A binder for this site on a helix-turn-helix domain protein from Streptobacillus moniliformis had to suit a mixed surface: aromatic and aliphatic side chains along a pair of helices, with acidic groups at either end. Covering nonpolar surface releases ordered water, but any polar group buried along with it needs a new partner. The structures and binding effects described here were all inferred by computation, and none was observed in an experiment.

Target sequence: MKKSSNFKFRLKEALKIKNISQRMLALQTNLAPATIANYLNGRNSAKYENIEKISKVLNVDPQWLDGYDVPFSNLYANYSFTAEEKKYLDNWLNTNQLYFDSLNITSIDKENLKQAMIESFIRSLKNKDK

Starting binder sequence: MSEEEKKKKREALDELIQKKLKEVAKKFGGADKEEAKEVLKDFYEFIENFKKEYVKGDKWATLAYNAMLAIYNELKVIYERRKEEQ

Computed backbone of the complex, before any changes:
């Protein structure tokens, strides 16, 4: 399996895409904040157990998170967005992120909302007649 | 319909949707149990009306409809969980 990146870079990317802070990730994974900080600055590598914990909280593929050339998540596995489709989805996610902060819900619930939106988008696009 | 007309229609629908999602988020975020129930009912009615008015084979309206319904379903799960925990 080809490895085109590393855990440090992928973790930064995942936090940005998922709009989850370092502090929230530490709370959700039950890892020390310093542990997350050291992963992000590259001082420490993560054991498989911790990669798995983080991947579950972030809802990403643990092999992707570890830098391997696999899809970000199963949601993207069988679908290639056109430029127009990607722009539309990105606009939806960016615009609606501010509204999700107003919902007064947990970070996990916010992530579940994001994933439900992405899943509905991909399902609709895979079924072009719907 | 010309490409310019399609673009204007899409932009108008996006504004309508964003206004509603902003309203729903604010109302749900500040709501007690009874208020949250009414917010969800109002949101569902908006989604079904949107389907009737705008989802007529249009790709982008269909995507928007399905995305809103996914949001509604997630909010309903959150509401039901909160109701049962009290």
């Amino acid at each position: 399996m080809k490895k085109s990146s590393n855990f440090k870079f992928r973790l930064k990317e995942a936090l940005k895409i998922k709009n989850i802070s370092q502090r929230m990730l530490a709370l959700q994974t039950n890892l020390a904040p310093a542990t997350i900080a050291n992963y992000l600055n590259g001082r420490n590598s993560a054991k498989y157990e911790n990669i798995e914990k983080i991947s579950k909280v972030l809802n990403v593929d643990p092999q992707w998170l570890d830098g391997y050339d696999v899809p970000f998540s199963n949601l993207y596995a069988n679908y290639s967005f056109t430029a127009e489709e990607k722009k539309y989805l990105d606009n939806w996610l960016n615009t609606n992120q501010l509204y999700f902060d107003s919902l007064n819900i947990t970070s996990i619930d916010k992530e579940n909302l994001k994933q439900a939106m992405i899943e509905s988008f991909i399902r609709s696009l895979k079924n072009k007649d719907k | 319909m010309s490409e310019e007309e399609k673009k204007k229609k899409r932009e108008a629908l996006d504004e309508l949707i964003q206004k509603k999602l902003k309203e729903v988020a604010k109302k749900f975020g500040g709501a007690d149990k009874e208020e949250a129930k009414e917010v969800l009912k109002d949101f569902y009615e908006f989604i079904e009306n949107f389907k009737k008015e705008y989802v007529k084979g249009d790709k982008w309206a269909t995507l928007a409809y399905n995305a809103m319904l996914a949001i509604y379903n997630e909010l309903k799960v959150i509401y039901e969980r909160r109701k049962e925990e009290q």

The starting binder used its first and third helices. Its Ile17, Leu21 and Ala67 lay against the target's Trp92, while its Arg10, Lys59 and Arg81 formed salt bridges with the target's Glu84, Glu85 and Asp109, respectively. Every replacement was made in the binder, each time on the best design so far.

With alanine in place of Arg10 and valine in place of Ile17, the first design scored below the start. Valine still touched the target's Trp92, but alanine lost the salt bridge to Glu84 and found no lasting partner. The missing charge pair was a plausible cause, although neither replacement was tried alone.

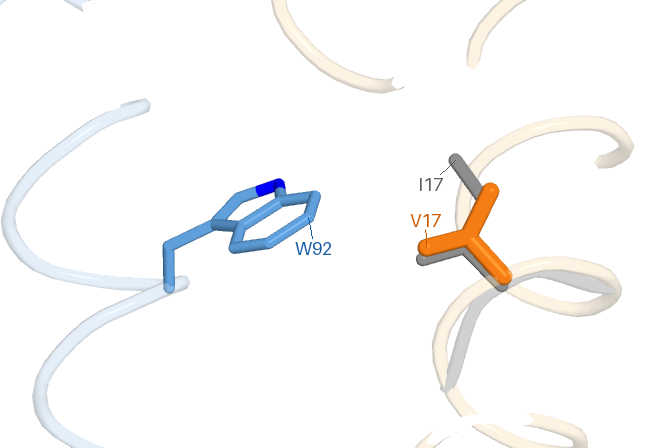
Valine (orange) in place of Ile17 (gray) beside the target's Trp92 (blue), with the old binder laid onto the new pose. Throughout, dashed lines are the polar contacts of just the one model drawn; only those that persist from model to model count as bonds in the text.

Glutamate in place of Arg10, with aspartate in place of Ala25, was predicted to weaken binding greatly. The model could not place this binder reliably. Judging from the old contacts, one new carboxylate may have repelled the target's Glu84, while the other would have shed water to sit against Tyr99 and Leu103.

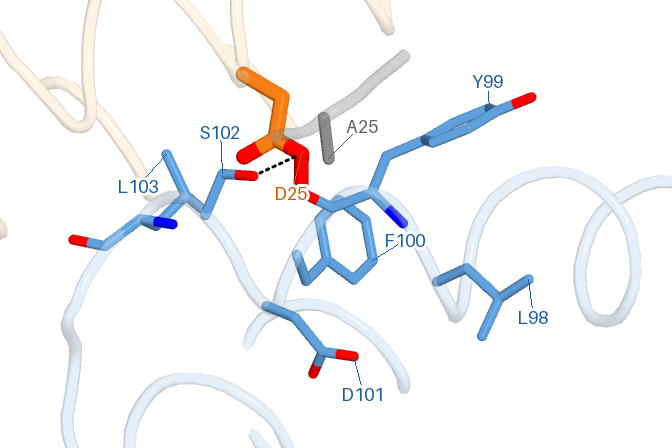
Aspartate in place of Ala25, near the target's Tyr99, Phe100 and Leu103.

A design with glutamine in place of Arg10, methionine in place of Asn66 and lysine in place of Arg82 was far less likely to bind, by the model, and its position was uncertain. The original side chains had made polar links to the target's Glu84, Ser124 and Asn104 backbone, respectively. Glutamine lacks the charge, methionine bonds poorly to a hydroxyl, and lysine offers different hydrogen-bond geometry, so any of them could have contributed.

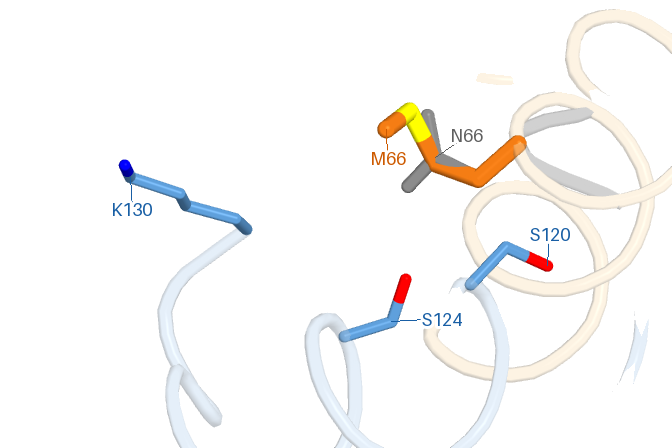
Methionine in place of Asn66, laid onto the earlier pose near the target's Ser120 and Ser124.

Serine in place of both Ala67 and Ala70 scored far below the start. No dependable arrangement emerged. The alanines had rested on the target's Trp92 and Ala116, and hydroxyl groups there may have been buried without partners.

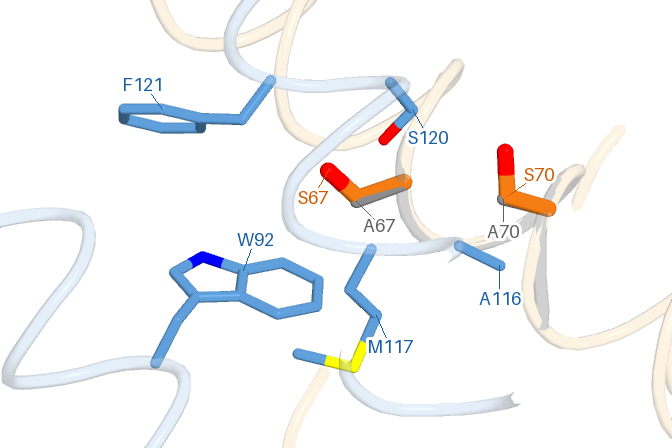
Serine in place of Ala67 and Ala70, laid onto the earlier pose near the target's Trp92, Ala116 and Met117.

Serine in place of Gly29 and proline in place of Ile71 made binding much less likely, by the model, leaving the complex poorly defined. Gly29 had only grazed the target, whereas Ile71 had lain against its Leu113 and Met117. Proline lacks the backbone hydrogen that a helix needs and probably distorted the third helix.

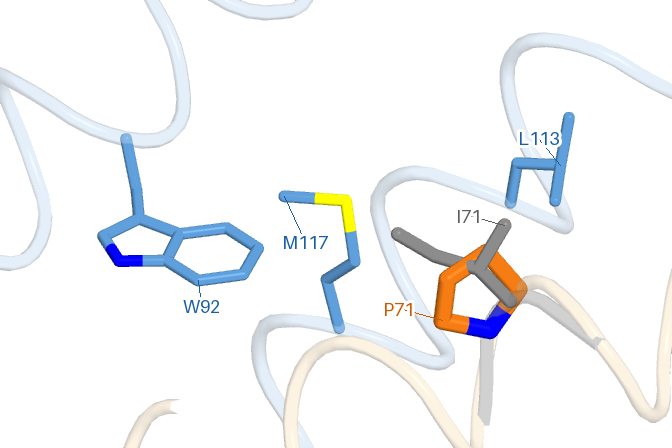
Proline in place of Ile71, laid onto the earlier pose near the target's Trp92, Leu113 and Met117.

Lysine in place of Ala25, together with serine in place of Gly29, was predicted to weaken binding sharply. Alanine had nestled against the target's Tyr99 and Leu103, but lysine merely brushed them, and serine remained as marginal as glycine. The binder's Ile71 and Leu75 also lost touch with the target's Leu113 and Leu103, suggesting that a long, charged side chain had loosened the nearby packing.

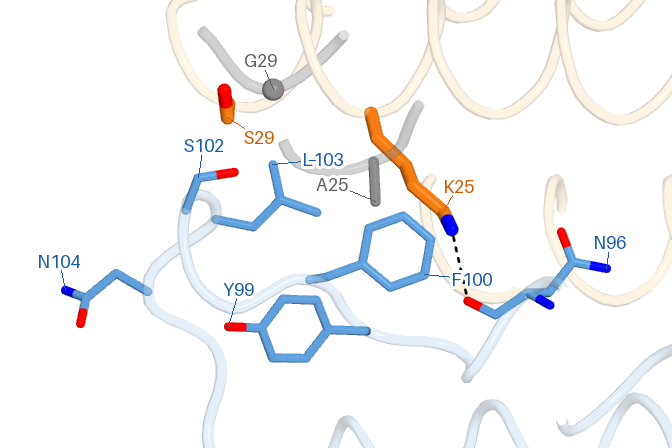
Lysine in place of Ala25 and serine in place of Gly29, near the target's Tyr99, Ser102 and Leu103.

The next design carried valine in place of Ala67, aspartate in place of Glu74 and lysine in place of Arg82, and it scored well below the start. Valine extended its contacts from the target's Trp92 to Met117 and Phe121. However, the shorter aspartate no longer reached Ala116, lysine lost the hydrogen bond to the Asn104 backbone, and the binder's Ile71 left Leu113. Those losses may have outweighed the added packing, or valine's branching close to the backbone may have suited the helix poorly.

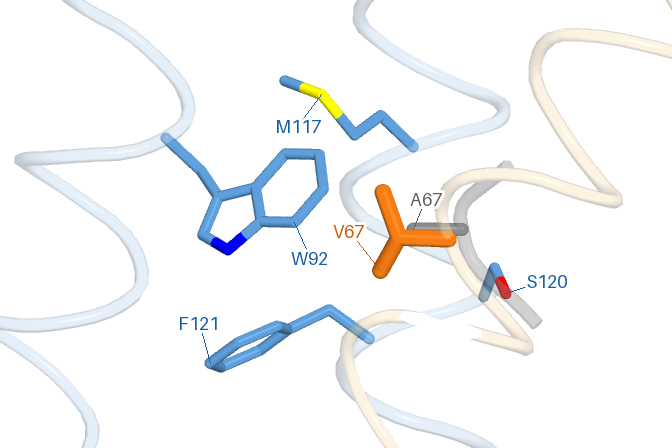
Valine in place of Ala67, among the target's Trp92, Met117 and Phe121.

With glutamate in place of both Arg10 and Lys59, and arginine in place of Ile78, the binder was far less likely to bind, by the model. Its placement was unreliable, but the charge reversals would have set acids opposite the target's Glu84 and Glu85, where salt bridges had been. Arginine also put a charge where isoleucine had covered the target's Ile105.

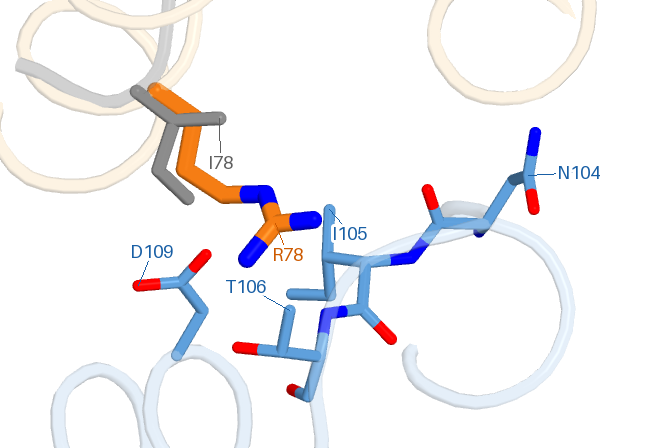
Arginine in place of Ile78, laid onto the earlier pose near the target's Ile105 and Asp109.

A large loss of binding was predicted for tyrosine in place of Ala70 and valine in place of Ile71, with no trustworthy complex to inspect. Alanine had fitted against the target's Ala116, where a ring may have been too bulky, and valine offered less surface to Leu113 and Met117 than isoleucine had.

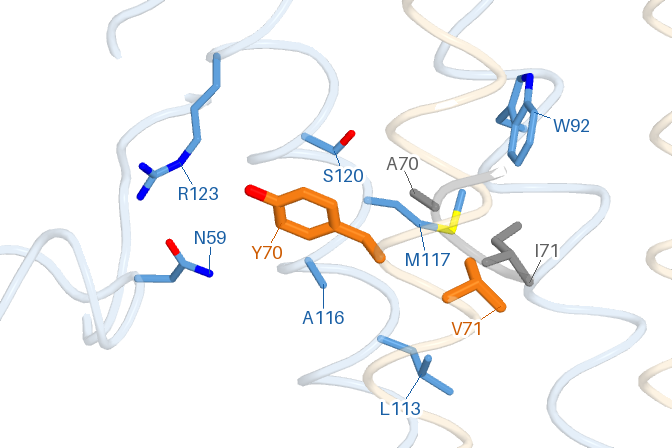
Tyrosine in place of Ala70 and valine in place of Ile71, near the target's Leu113, Ala116 and Met117.

Methionine in place of Ile17, proline in place of Leu63 and leucine in place of Arg81 together scored far below the start. The model settled on no clear position. Proline was a natural suspect, since it could bend the helix and removed a leucine that had touched the target's Tyr88, Phe121, Ser124 and Leu125. The salt bridge to Asp109 also became impossible, and methionine's effect beside Trp92 was unknown.

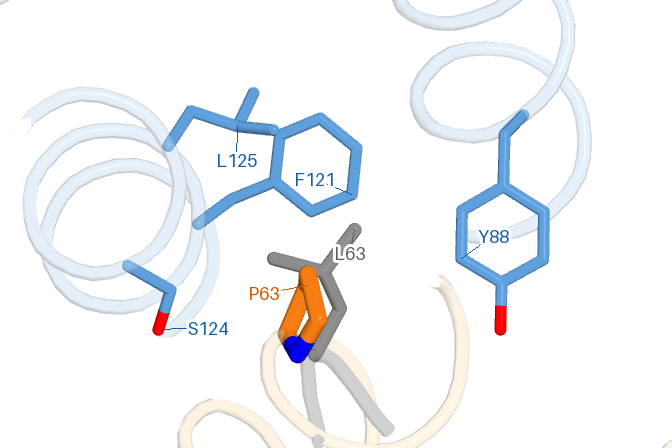
Proline in place of Leu63, laid onto the earlier pose near the target's Tyr88, Phe121 and Leu125.

Isoleucine in place of Leu21, tyrosine in place of Asn66 and methionine in place of Arg81 were predicted to weaken binding severely, again leaving the arrangement in doubt. Leucine had lain against the target's Trp92 and Tyr99, and its isomer may have fitted those rings less well. The other replacements removed the original partners of Ser124 and Asp109.

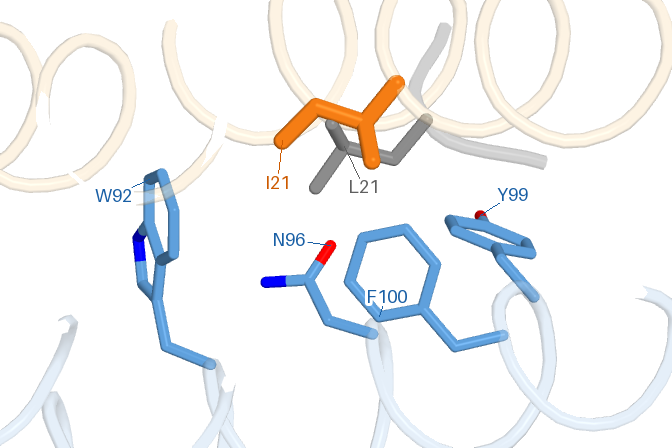
Isoleucine in place of Leu21, near the target's Trp92 and Tyr99.

A design with leucine in place of Glu74 and phenylalanine in place of Leu75 was less likely to bind, by the model. Leucine kept the target's Leu113 but traded Ala116 for Asp109, while phenylalanine kept Leu103 but traded Leu113 for Phe100. The binder's Ile71 gained aromatic neighbours, yet its Ile78 left Asp109 and its Arg82 lost the backbone hydrogen bond. The added nonpolar surface seemed to rearrange the fit without tightening it.

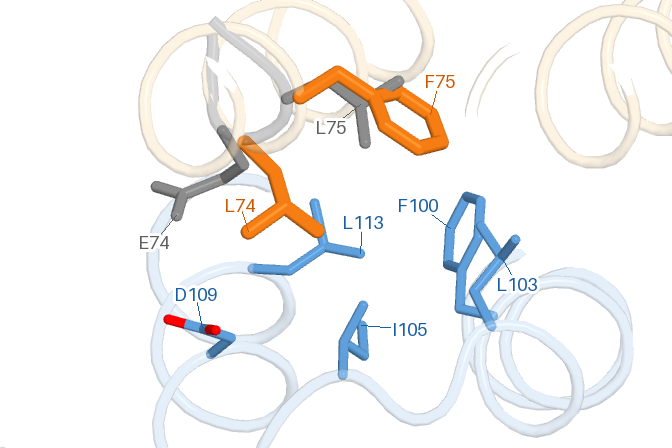
Leucine in place of Glu74 and phenylalanine in place of Leu75, near the target's Phe100, Leu103 and Leu113, with the old binder laid onto the new pose.

Alanine in place of Ile17, serine in place of Ala25 and leucine in place of Ala67 gave a design that scored above the start. Alanine still met the target's Trp92, serine kept Tyr99 and Leu103, and leucine spanned Trp92, Met117 and Phe121. The binder's Gln18 gained hydrogen bonds to Asn96 and Tyr99, and its Trp60 gained one to Tyr88, although its Leu63 lost Tyr88 and Ser124.

Leucine may have filled a nonpolar hollow, but valine had reached the same residues in a much poorer design, so those contacts alone did not explain the gain. All three replacements were carried forward in what became the best design so far.

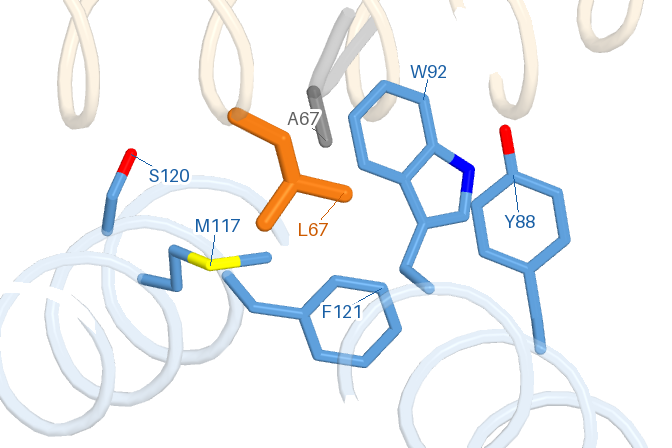
Leucine in place of Ala67, among the target's Trp92, Met117 and Phe121.

On that background, leucine in place of both Ser25 and Gly29 was predicted to weaken binding. Leu25 exchanged the target's Leu103 for Phe100, and Leu29 settled against Ser102 and Leu103. Meanwhile the binder's Leu21 slipped off Tyr99, its Gln18 lost a backbone hydrogen bond there, and its Ile71 left Leu113. The extra bulk perhaps propped the helices away from the target.

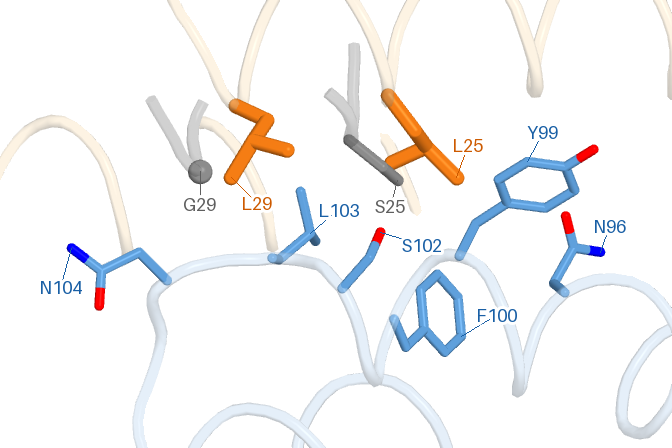
Leucine in place of Ser25 and Gly29, near the target's Tyr99, Phe100 and Leu103.

Valine in place of Ile78, with serine in place of Arg81, scored below the best design so far. Valine stayed beside the target's Asp109 but fell short of Ile105, and serine gave up the Asp109 salt bridge. New contacts with the target's Lys128 and Asn112 apparently did not compensate.

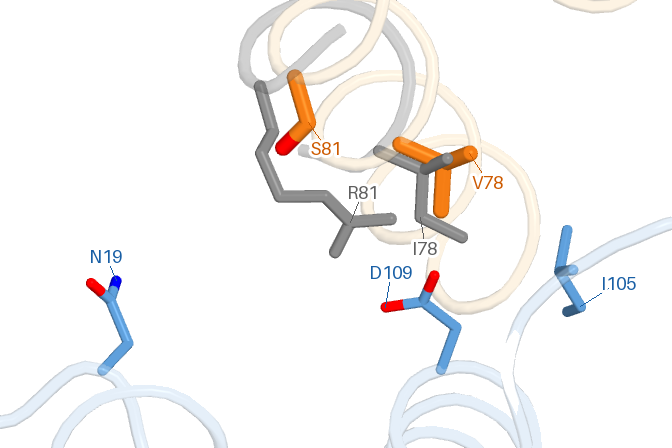
Valine in place of Ile78 and serine in place of Arg81, near the target's Ile105 and Asp109.

Proline in place of Lys59, methionine in place of Glu74 and tyrosine in place of Arg81 left the design less likely to bind, by the model. Each found neighbours on the target: proline at Lys128, methionine at Ile17, Phe72, Asn112 and Leu113, and tyrosine at Lys12, Glu13 and Lys16. The salt bridges to Glu85 and Asp109 disappeared, however, and may have been worth more than the new packing.

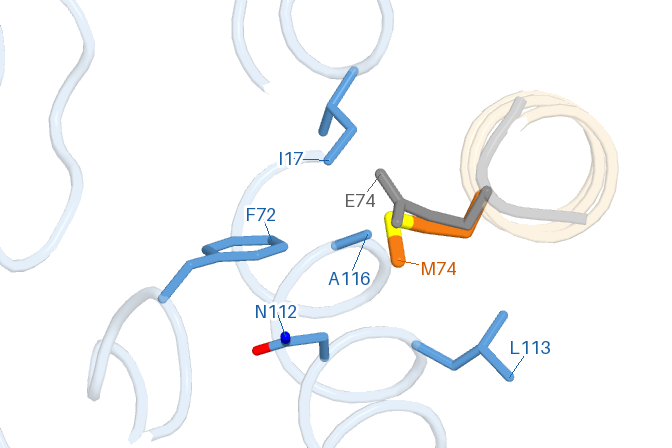
Methionine in place of Glu74, near the target's Ile17, Phe72 and Leu113, with the old binder laid onto the new pose.

Tryptophan in place of both Phe28 and Ile71 was predicted to strengthen binding, and both replacements were kept. Trp28 lay on the target's Leu103, as phenylalanine had. Trp71 retained Leu113 and Met117, reached across to Tyr99, Phe100 and Leu103, and hydrogen-bonded to Asn96, although the binder's Met68 lost Trp92. An indole offers a broad nonpolar face and a hydrogen-bond donor, which plausibly suited this pocket, but its contribution was not separated from that of Trp28.

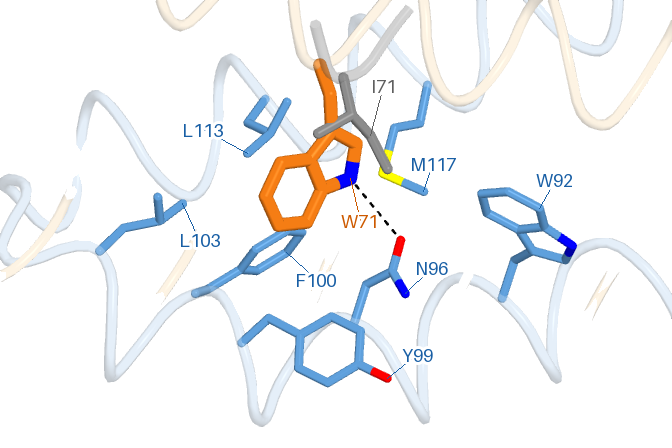
Tryptophan in place of Ile71, among the target's Asn96, Tyr99, Phe100, Leu113 and Met117.

That design was the best overall. Carrying Ala17, Ser25, Trp28, Leu67 and Trp71, it scored far above the start, and its interface was predicted with confidence.

Final binder sequence: MSEEEKKKKREALDELAQKKLKEVSKKWGGADKEEAKEVLKDFYEFIENFKKEYVKGDKWATLAYNLMLAWYNELKVIYERRKEEQ

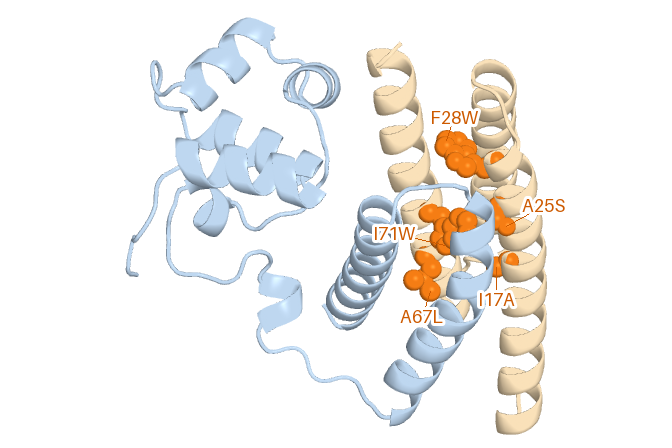
The final complex, with the target pale blue, the binder pale orange and the side chains that differ from the start as orange spheres.

The predictions favored a well-filled nonpolar centre: the binder's Leu67 against the target's Trp92, Met117 and Phe121, and its Trp71 between Tyr99 and Leu113, bonded to Asn96. The binder's Leu21, Trp28, Trp60, Leu63, Leu75 and Ile78 extended that packing, while its positions 17, 25 and 70 were small in the best design. Around this centre, the model preferred designs that kept Arg10, Lys59 and Arg81 opposite the target's acids, and Gln18, Asn66 and Arg82 as hydrogen-bonding partners.

Because replacements always came in groups, each preference remained an inference. With that caution, the predictions argued against proline within the third helix, acids facing the target's acids, charge or bulk at binder position 25, and trading salt bridges for extra packing at the edge.